Q: What is the target, and where does the binder sit?

A: It is a fungal cytochrome b5 heme-binding domain-containing protein, possibly just one domain of it. A nanobody is modelled against a site where aromatic and charged helix residues meet neighbouring loops. All structures and outcomes here are computed, not measured.

Q: The target sequence is: MMEPTTKPTHPPKDDPISVDDLKQFDGSDESKPVYVAVKGDIFDVSPKREMYAPGKGYHIFAGKDGSRGLGMSSLKPEDAVSDYSTLDDKQLKVLNDWHAYYTKRYNIVGKVVQS

The starting nanobody is: QVQLVESGGGLVQPGGSLRLSCAASGFTPSMSIYRHRGWFRQAPGQGLEAVAAINLDGSETYYADSVKGRFTISRDNSKNTLYLQMNSLRAEDTAVYYCAALPMVTSDLLEDAEYWGQGTLVTVSS

A model of the two together, with the target as the first chain:
């Protein structure tokens, strides 16, 4: 089994973080962490910041809940939205596998709440 | 246990062709996002270079400018095998070629790759 290169350093937290507040953690401000929300759980992806920086392929997920796009394996900005109710069974399994991937590698720092 | 095993490397003259293969094994449900594939290479004294990549159903591909029109990536999902058809080979294509598993096909392929094969040597020489 291949082991992750990073792993969580503390138990999951459930602090509420609004959609609007989440936007500030999109990797554009190097003094702040980079967050990605998956199925409403907020992951601190700062250990792999280089993948989420502006101009990088995963940047469209930074500072937001782009769960639909992850389930679709899509890098289109219009797909990086939180409503994943449109996913079929195969896509939902992909999204759940992404959530498991993030859980094994990054701290969960909060939960997304509406502003 | 995930394994990626490359084959098909060898010595070939300029203008010749080779086909590389990469057999994948070791599936687990938690690793299902690693269903996209890429070829990377490293020439002597050079850094690692992304060569080509392909998504699960083959609908999206990437090619480095240095290989466009000469190399073709393809896959056979029934055999869990990735291919690189290399035509019109040049001396500068001499490198160790690596197969890799990727979670997505992006312009940042090197940063995306996490599972790698052992490599197969391609030497293009008169």
């Amino acid at each position: 089994m291949m082991e992750p290169t990073t792993k969580p350093t503390h138990p999951p937290k459930d602090d509420p973080i609004s959609v609007d507040d989440l936007k500030q953690f999109d990797g554009s401000d190097e003094s702040k962490p980079v967050y990605v929300a998956v199925k409403g759980d907020i992951f601190d992806v700062s250990p792999k910041r280089e993948m989420y920086a502006p101009g990088k392929g995963y940047h469209i997920f930074a500072g937001k809940d782009g769960s639909r796009g992850l389930g679709m394996s899509s890098l289109k900005p219009e797909d990086a939205v939180s409503d994943y109710s449109t996913l079929d069974d195969k896509q939902l399994k992909v999204l759940n596998d992404w959530h498991a991937y993030y859980t094994k590698r990054y701290n969960i720092v909060g939960k997304v709440v509406q502003s | 246990q995930v394994q990626l095993v490359e084959s098909g490397g060898g010595l070939v003259q300029p203008g010749g062709s080779l086909r590389l293969s990469c057999a994948a094994s070791g599936f687990t449900p938690s690793m299902s996002i690693y269903r996209h594939r890429g070829w990377f290479r490293q020439a002597p004294g050079q850094g690692l270079e992304a060569v080509a990549a392909i998504n699960l159903d083959g609908s999206e591909t990437y090619y480095a400018d240095s290989v466009k029109g000469r190399f073709t990536i393809s896959r056979d999902n029934s055999k869990n095998t990735l291919y690189l058809q290399m035509n019109s080979l040049r001396a500068e294509d001499t490198a160790v070629y690596y197969c890799a598993a990727l979670p997505m096909v992006t312009s940042d392929l090197l940063e995306d790759a996490e599972y790698w094969g052992q490599g197969t040597l391609v030497t293009v020489s008169s």

With each chain numbered sequentially, not by an antibody scheme, what touches what?

A: In the binder's CDR1, Ser32, Ile33 and Tyr34 meet a target helix bearing Asp97, Trp98 and Tyr101. In CDR3, Met104 nestles among target Tyr58, Phe61, Ser73, Leu75 and Trp98, while Asp108 reaches target Lys56 and Gly57. This design is our first incumbent, the running best on which each round builds.

Q: What happens with Met104 to Phe and Asp108 to Asn, both in CDR3?

A: Predicted affinity is about the same, so neither is kept. Phe104 retains methionine's neighbours and adds target Ser74. Asn108 rests against target Gly57 without aspartate's hydrogen bond, and the binder's Pro29 backbone gains a bond to target Lys93.

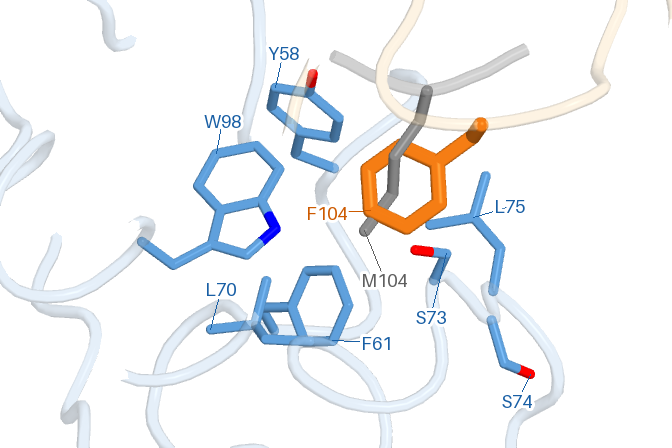
Met104 to Phe near target Tyr58, Leu75 and Trp98, with the old side chain gray, the new one orange and target residues blue. Dashes in these pictures mark polar contacts in a single prediction; the description keeps to bonds found in a majority of the models.

Q: And Ser32 to Ile with Ile33 to Met, in CDR1?

A: The pair is predicted to impair binding and is dropped. No reliable pose emerges. Isoleucine cannot supply serine's side-chain hydrogen bond to target Asp97, and flexible methionine may fit less well against target Trp98 and Tyr101, but either could be responsible.

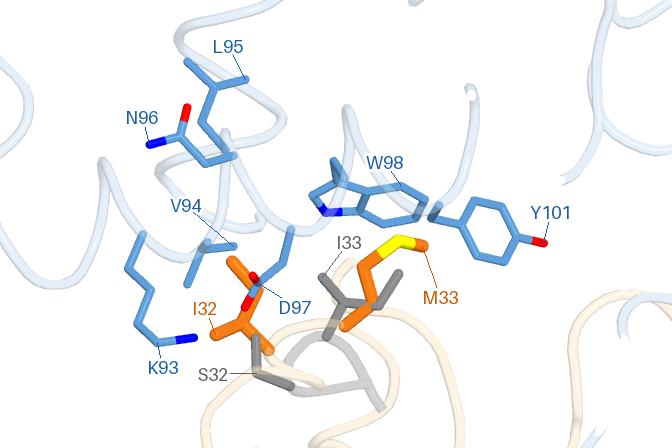
Ser32 to Ile and Ile33 to Met, laid onto the earlier pose beside target Asp97, Trp98 and Tyr101.

Q: What about Asp108 to Asn alone?

A: It is level by the score, and the incumbent stays. Asparagine keeps the hydrogen bond to the target's Gly57 backbone but loses contact with target Lys56, suggesting that this position's charge is dispensable.

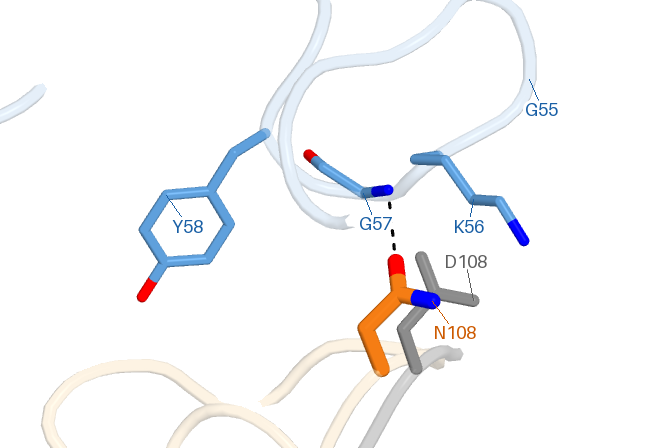
Asp108 to Asn beside target Lys56 and Gly57.

Q: How do Ser32 to Gly and Arg35 to Asp fare in CDR1?

A: Predicted affinity decreases, and both are discarded. The variant cannot be placed with confidence. Glycine removes the hydroxyl that bonds to target Asp97, while replacing Arg35, which only grazes target Val94, reverses a charge. Their effects cannot be separated.

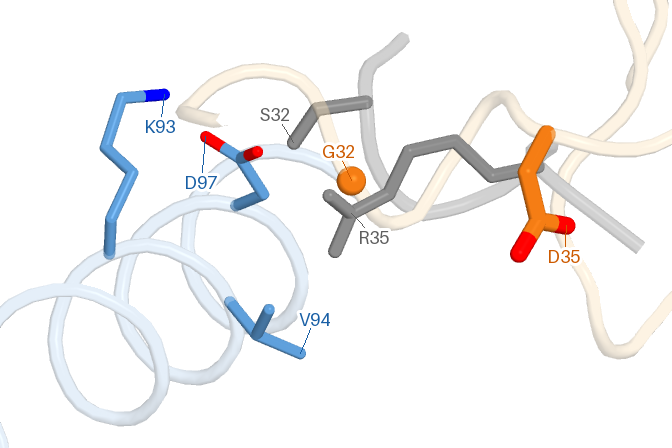
Ser32 to Gly and Arg35 to Asp, with target Lys93, Val94 and Asp97.

Q: What does Tyr115 to His do in CDR3?

A: Predicted binding is essentially unchanged, so tyrosine stays. Neither side chain touches the target consistently, yet the pose shifts. Binder Arg35, Leu48 and Trp116 gain contacts with target Ser73, Met2 and Met1, respectively. Meanwhile, binder Ser32 loses its bond to target Asp97, and binder Met104 leaves target Phe61 and Ser73. These changes may cancel.

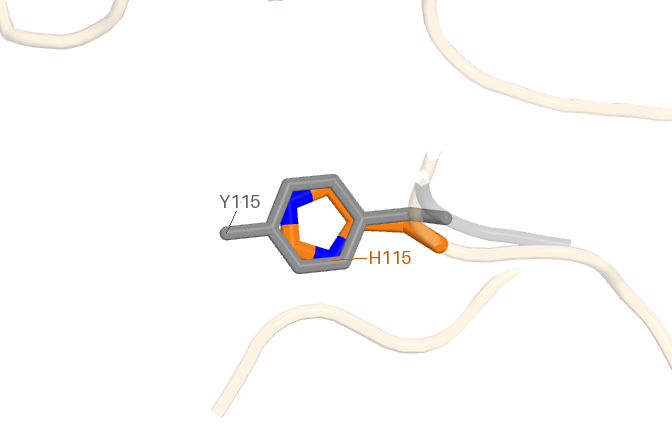
Tyr115 to His, with the old binder laid onto the new pose and no target residue close enough to draw.

Q: And Tyr34 to Ile in CDR1 with Glu114 to Ile in CDR3?

A: That design is inferior by the score and is set aside, with its pose uncertain. In the incumbent, Tyr34 lies against target Tyr101, while Glu114 hydrogen-bonds to that tyrosine and forms a salt bridge with target Arg105. Isoleucine offers neither a ring nor a charge, so either loss might matter.

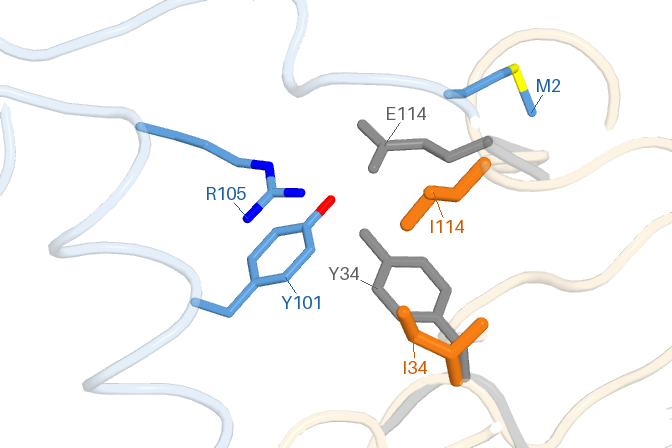
Tyr34 to Ile and Glu114 to Ile, with target Met2, Tyr101 and Arg105.

Q: What comes of Ser107 to Glu in CDR3?

A: Predicted affinity increases, making this the incumbent. Serine has no lasting contact, whereas glutamate lies along target Lys56 and bonds to the target's Gly57 backbone, a bond that binder Asp108 gives up. A longer, acidic side chain plausibly suits this lysine-bearing loop.

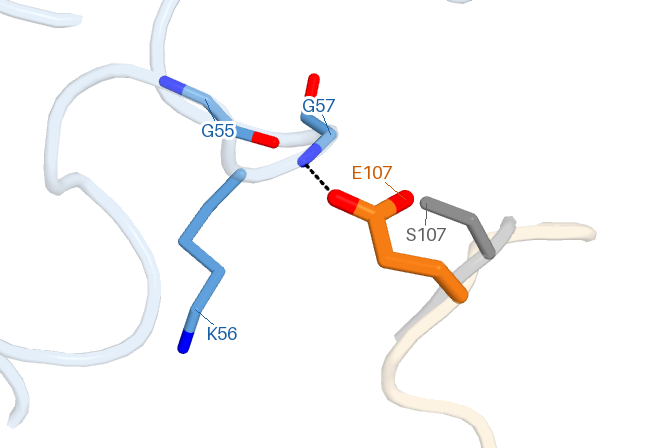
Ser107 to Glu beside target Gly55, Lys56 and Gly57.

Q: How about Leu56 to Tyr in CDR2 with Pro103 to Leu in CDR3?

A: The modelled interface improves, and both are carried forward. Leu103 keeps proline's contact with target Trp98 and extends to target Tyr101, which also picks up packing and a hydrogen bond from binder Glu114. Binder Tyr56 brushes target Met72 and Ser73, where leucine has no stable contact. Fuller coverage of the aromatic patch may help, though this round isolates neither mutation.

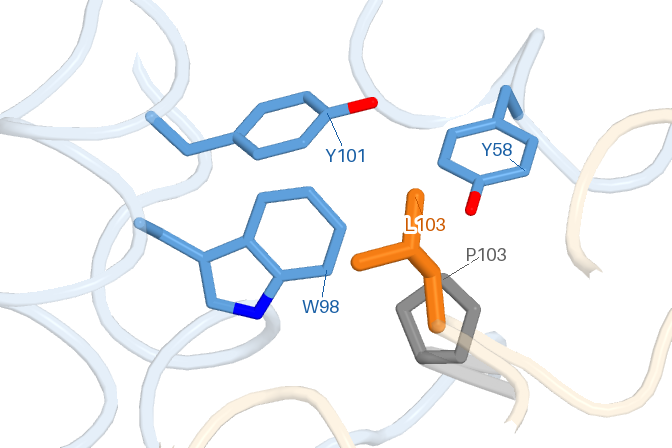
Pro103 to Leu near target Tyr58, Trp98 and Tyr101.

Q: What follows from Glu107 to Arg and Asp108 to Ser?

A: Predicted affinity decreases sharply, so the incumbent stands. Arginine loses glutamate's hold on target Lys56 and Gly57, while binder position 108 remains marginal. Replacing two acids with a base and a neutral residue probably sits badly beside the positive lysine.

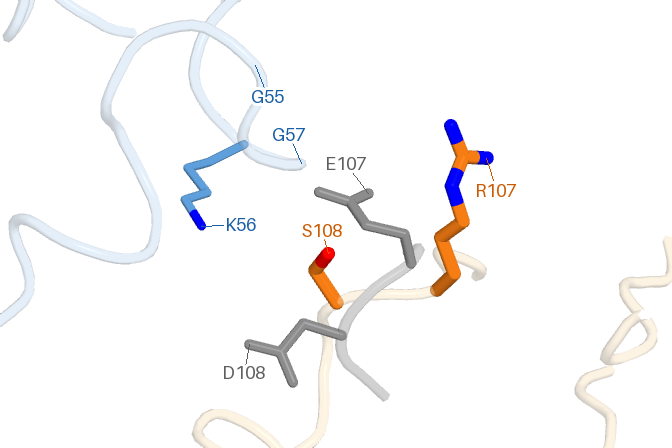
Glu107 to Arg and Asp108 to Ser beside target Lys56 and Gly57.

Q: And Ile33 to Pro?

A: This is predicted to impair binding severely and is rejected. There is no dependable pose to inspect. Isoleucine spans target Asp97, Trp98 and Tyr101; proline has less reach and constrains the backbone, so it may spoil both the packing and the shape of CDR1.

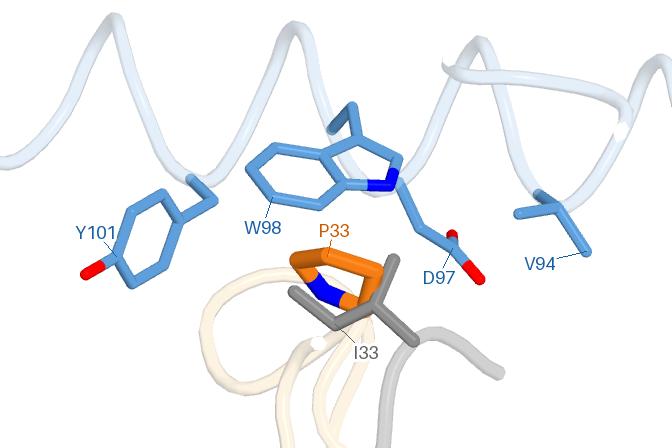
Ile33 to Pro, with target Asp97, Trp98 and Tyr101.

Q: What about Met104 to Phe with Glu107 to Ser?

A: Predicted affinity holds about steady, and neither is adopted. Phenylalanine adds target Phe61 and Leu70 to methionine's current contacts, while serine only skims the loop that glutamate holds. Binder Thr106 and Asp108 pick up target Gly57, and binder Asp112 loses its packing against target Tyr58. Gains may offset losses.

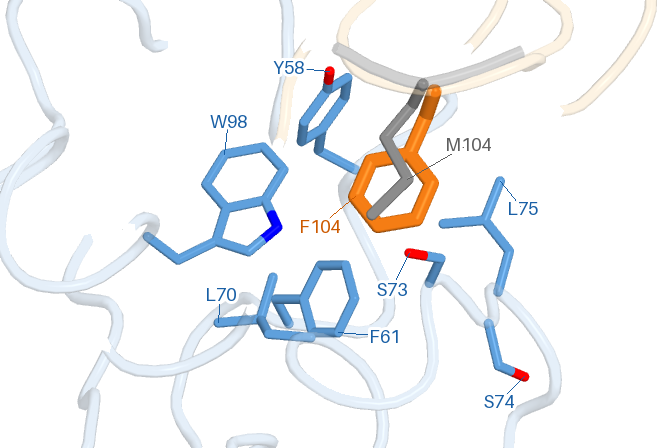
Met104 to Phe among target Tyr58, Phe61, Leu70, Leu75 and Trp98.

Q: How does Pro29 to Asp fare in CDR1?

A: The designs are comparable by the score, so proline remains. Both residues hydrogen-bond to target Lys93 through their backbone, which may explain why the side chain matters little.

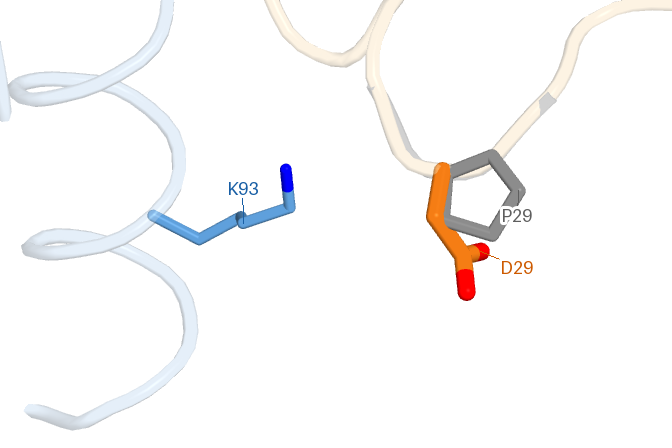
Pro29 to Asp beside target Lys93.

Q: And Leu103 to Pro with Glu107 to Ser?

A: The modelled interface deteriorates greatly, and the incumbent is retained. Proline touches target Trp98 but misses Tyr101, and serine lets go of target Lys56 and Gly57. Binder Asp108 recovers its bond to that glycine, but the binder's Ser32 backbone loses one to target Asp97. This suggests that Leu103 and Glu107 matter jointly, without showing each one's share.

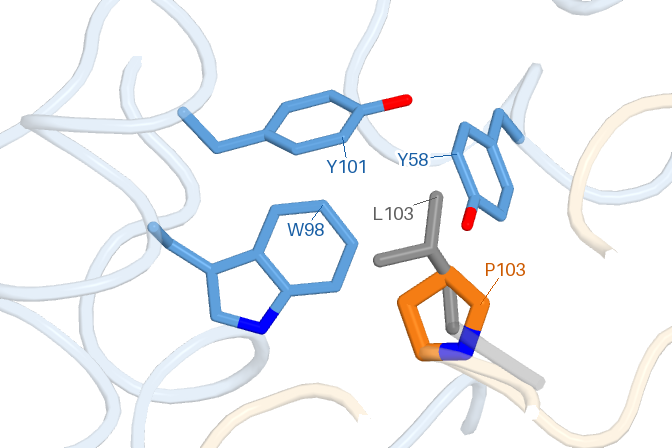
Leu103 to Pro near target Tyr58, Trp98 and Tyr101.

Q: What does Asp112 to Glu do in CDR3?

A: It is predicted to improve binding and joins the incumbent. Both acids lie against target Tyr58 and hydrogen-bond to it, so the contacts do not explain the gain. The extra methylene might allow a more relaxed geometry.

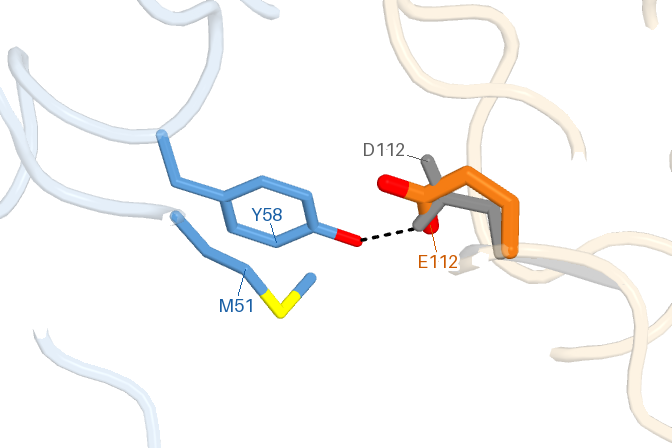
Asp112 to Glu near target Met51 and Tyr58.

Q: What happens with Met104 to Phe and Asp108 to Asn on this incumbent?

A: The result is superior by the score, and both are kept. Phe104 retains target Tyr58, Ser73, Leu75 and Trp98 and adds Leu70 and Ser74. Binder position 108 has no persistent contact before or after, so better filling by the ring is a plausible but unproven cause. The same pair is neutral in round one, suggesting that the surrounding mutations matter.

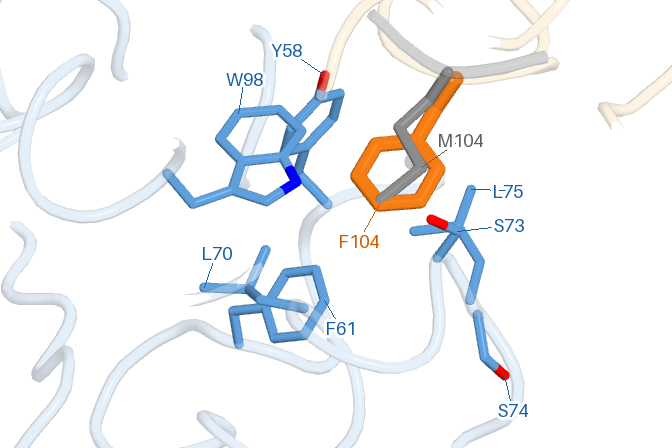
Met104 to Phe among target Tyr58, Leu70, Ser74, Leu75 and Trp98.

Q: How about the binder's Tyr56 to Asn?

A: Predicted affinity decreases, so tyrosine stays. Its ring now rests on target Ser73, a contact the shorter asparagine loses, and binder Phe104 also parts from target Ser74. The tyrosine may help seat the binder against this loop.

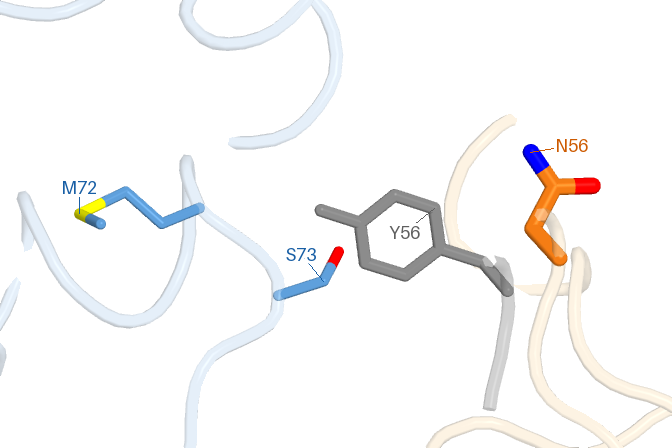
Tyr56 to Asn beside target Met72 and Ser73.

Q: And Met31 to Val with Ile33 to Ala, in CDR1?

A: This variant is far inferior by the score and is discarded, with no trustworthy pose. Met31 only grazes target Met1 and Asp97, whereas alanine removes most of the side chain covering target Trp98 and Tyr101. Losing Ile33 is the likelier cause, consistent with the proline result, although valine may contribute.

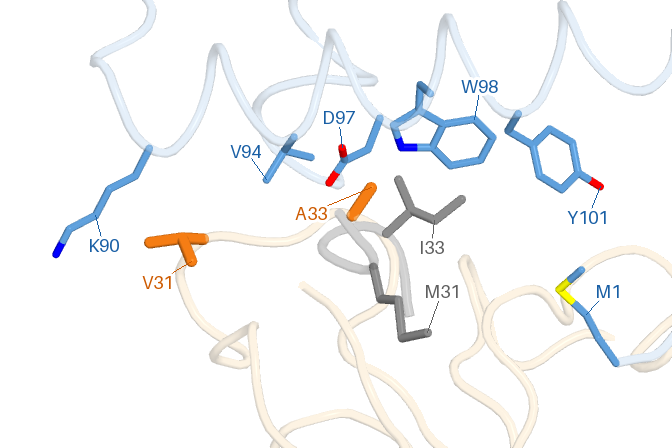
Met31 to Val and Ile33 to Ala, with target Met1, Asp97, Trp98 and Tyr101.

Q: Which design is best overall?

A: The one carrying Leu56 to Tyr, Pro103 to Leu, Met104 to Phe, Ser107 to Glu, Asp108 to Asn and Asp112 to Glu. It is far superior to the start by the score, and its interface is confidently predicted.

Its sequence is: QVQLVESGGGLVQPGGSLRLSCAASGFTPSMSIYRHRGWFRQAPGQGLEAVAAINYDGSETYYADSVKGRFTISRDNSKNTLYLQMNSLRAEDTAVYYCAALLFVTENLLEEAEYWGQGTLVTVSS

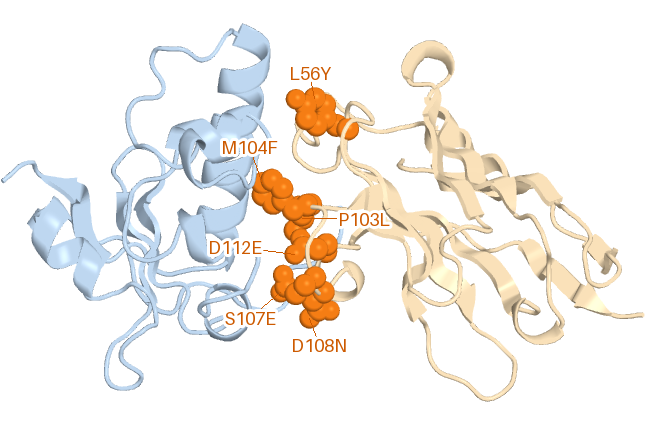
The final complex, with the target pale blue, the binder pale orange and side chains that differ from the start as orange spheres.

Q: So what does this target want from a binder?

A: The predictions favor a hydrophobic centre: binder Ile33 and Leu103 against target Trp98 and Tyr101, and a large nonpolar residue at binder position 104 among target Tyr58, Leu75 and Trp98. Phenylalanine appears to suit that spot in the final context, with binder Tyr56 against target Ser73 nearby.

Around this centre, they favor polar partners: binder Ser32 for target Asp97, Glu107 for target Lys56 and Gly57, Glu112 for target Tyr58, and Glu114 for target Tyr101. Evidence for Ser32 and Glu114 comes only from contacts and paired mutations. Binder positions 29, 108 and 115 tolerate the single changes tried.

The predictions argue against replacing the binder's Ile33, shortening its Tyr56 to asparagine, undoing Leu103 and Glu107 together, or making the stretch that faces target Lys56 positive.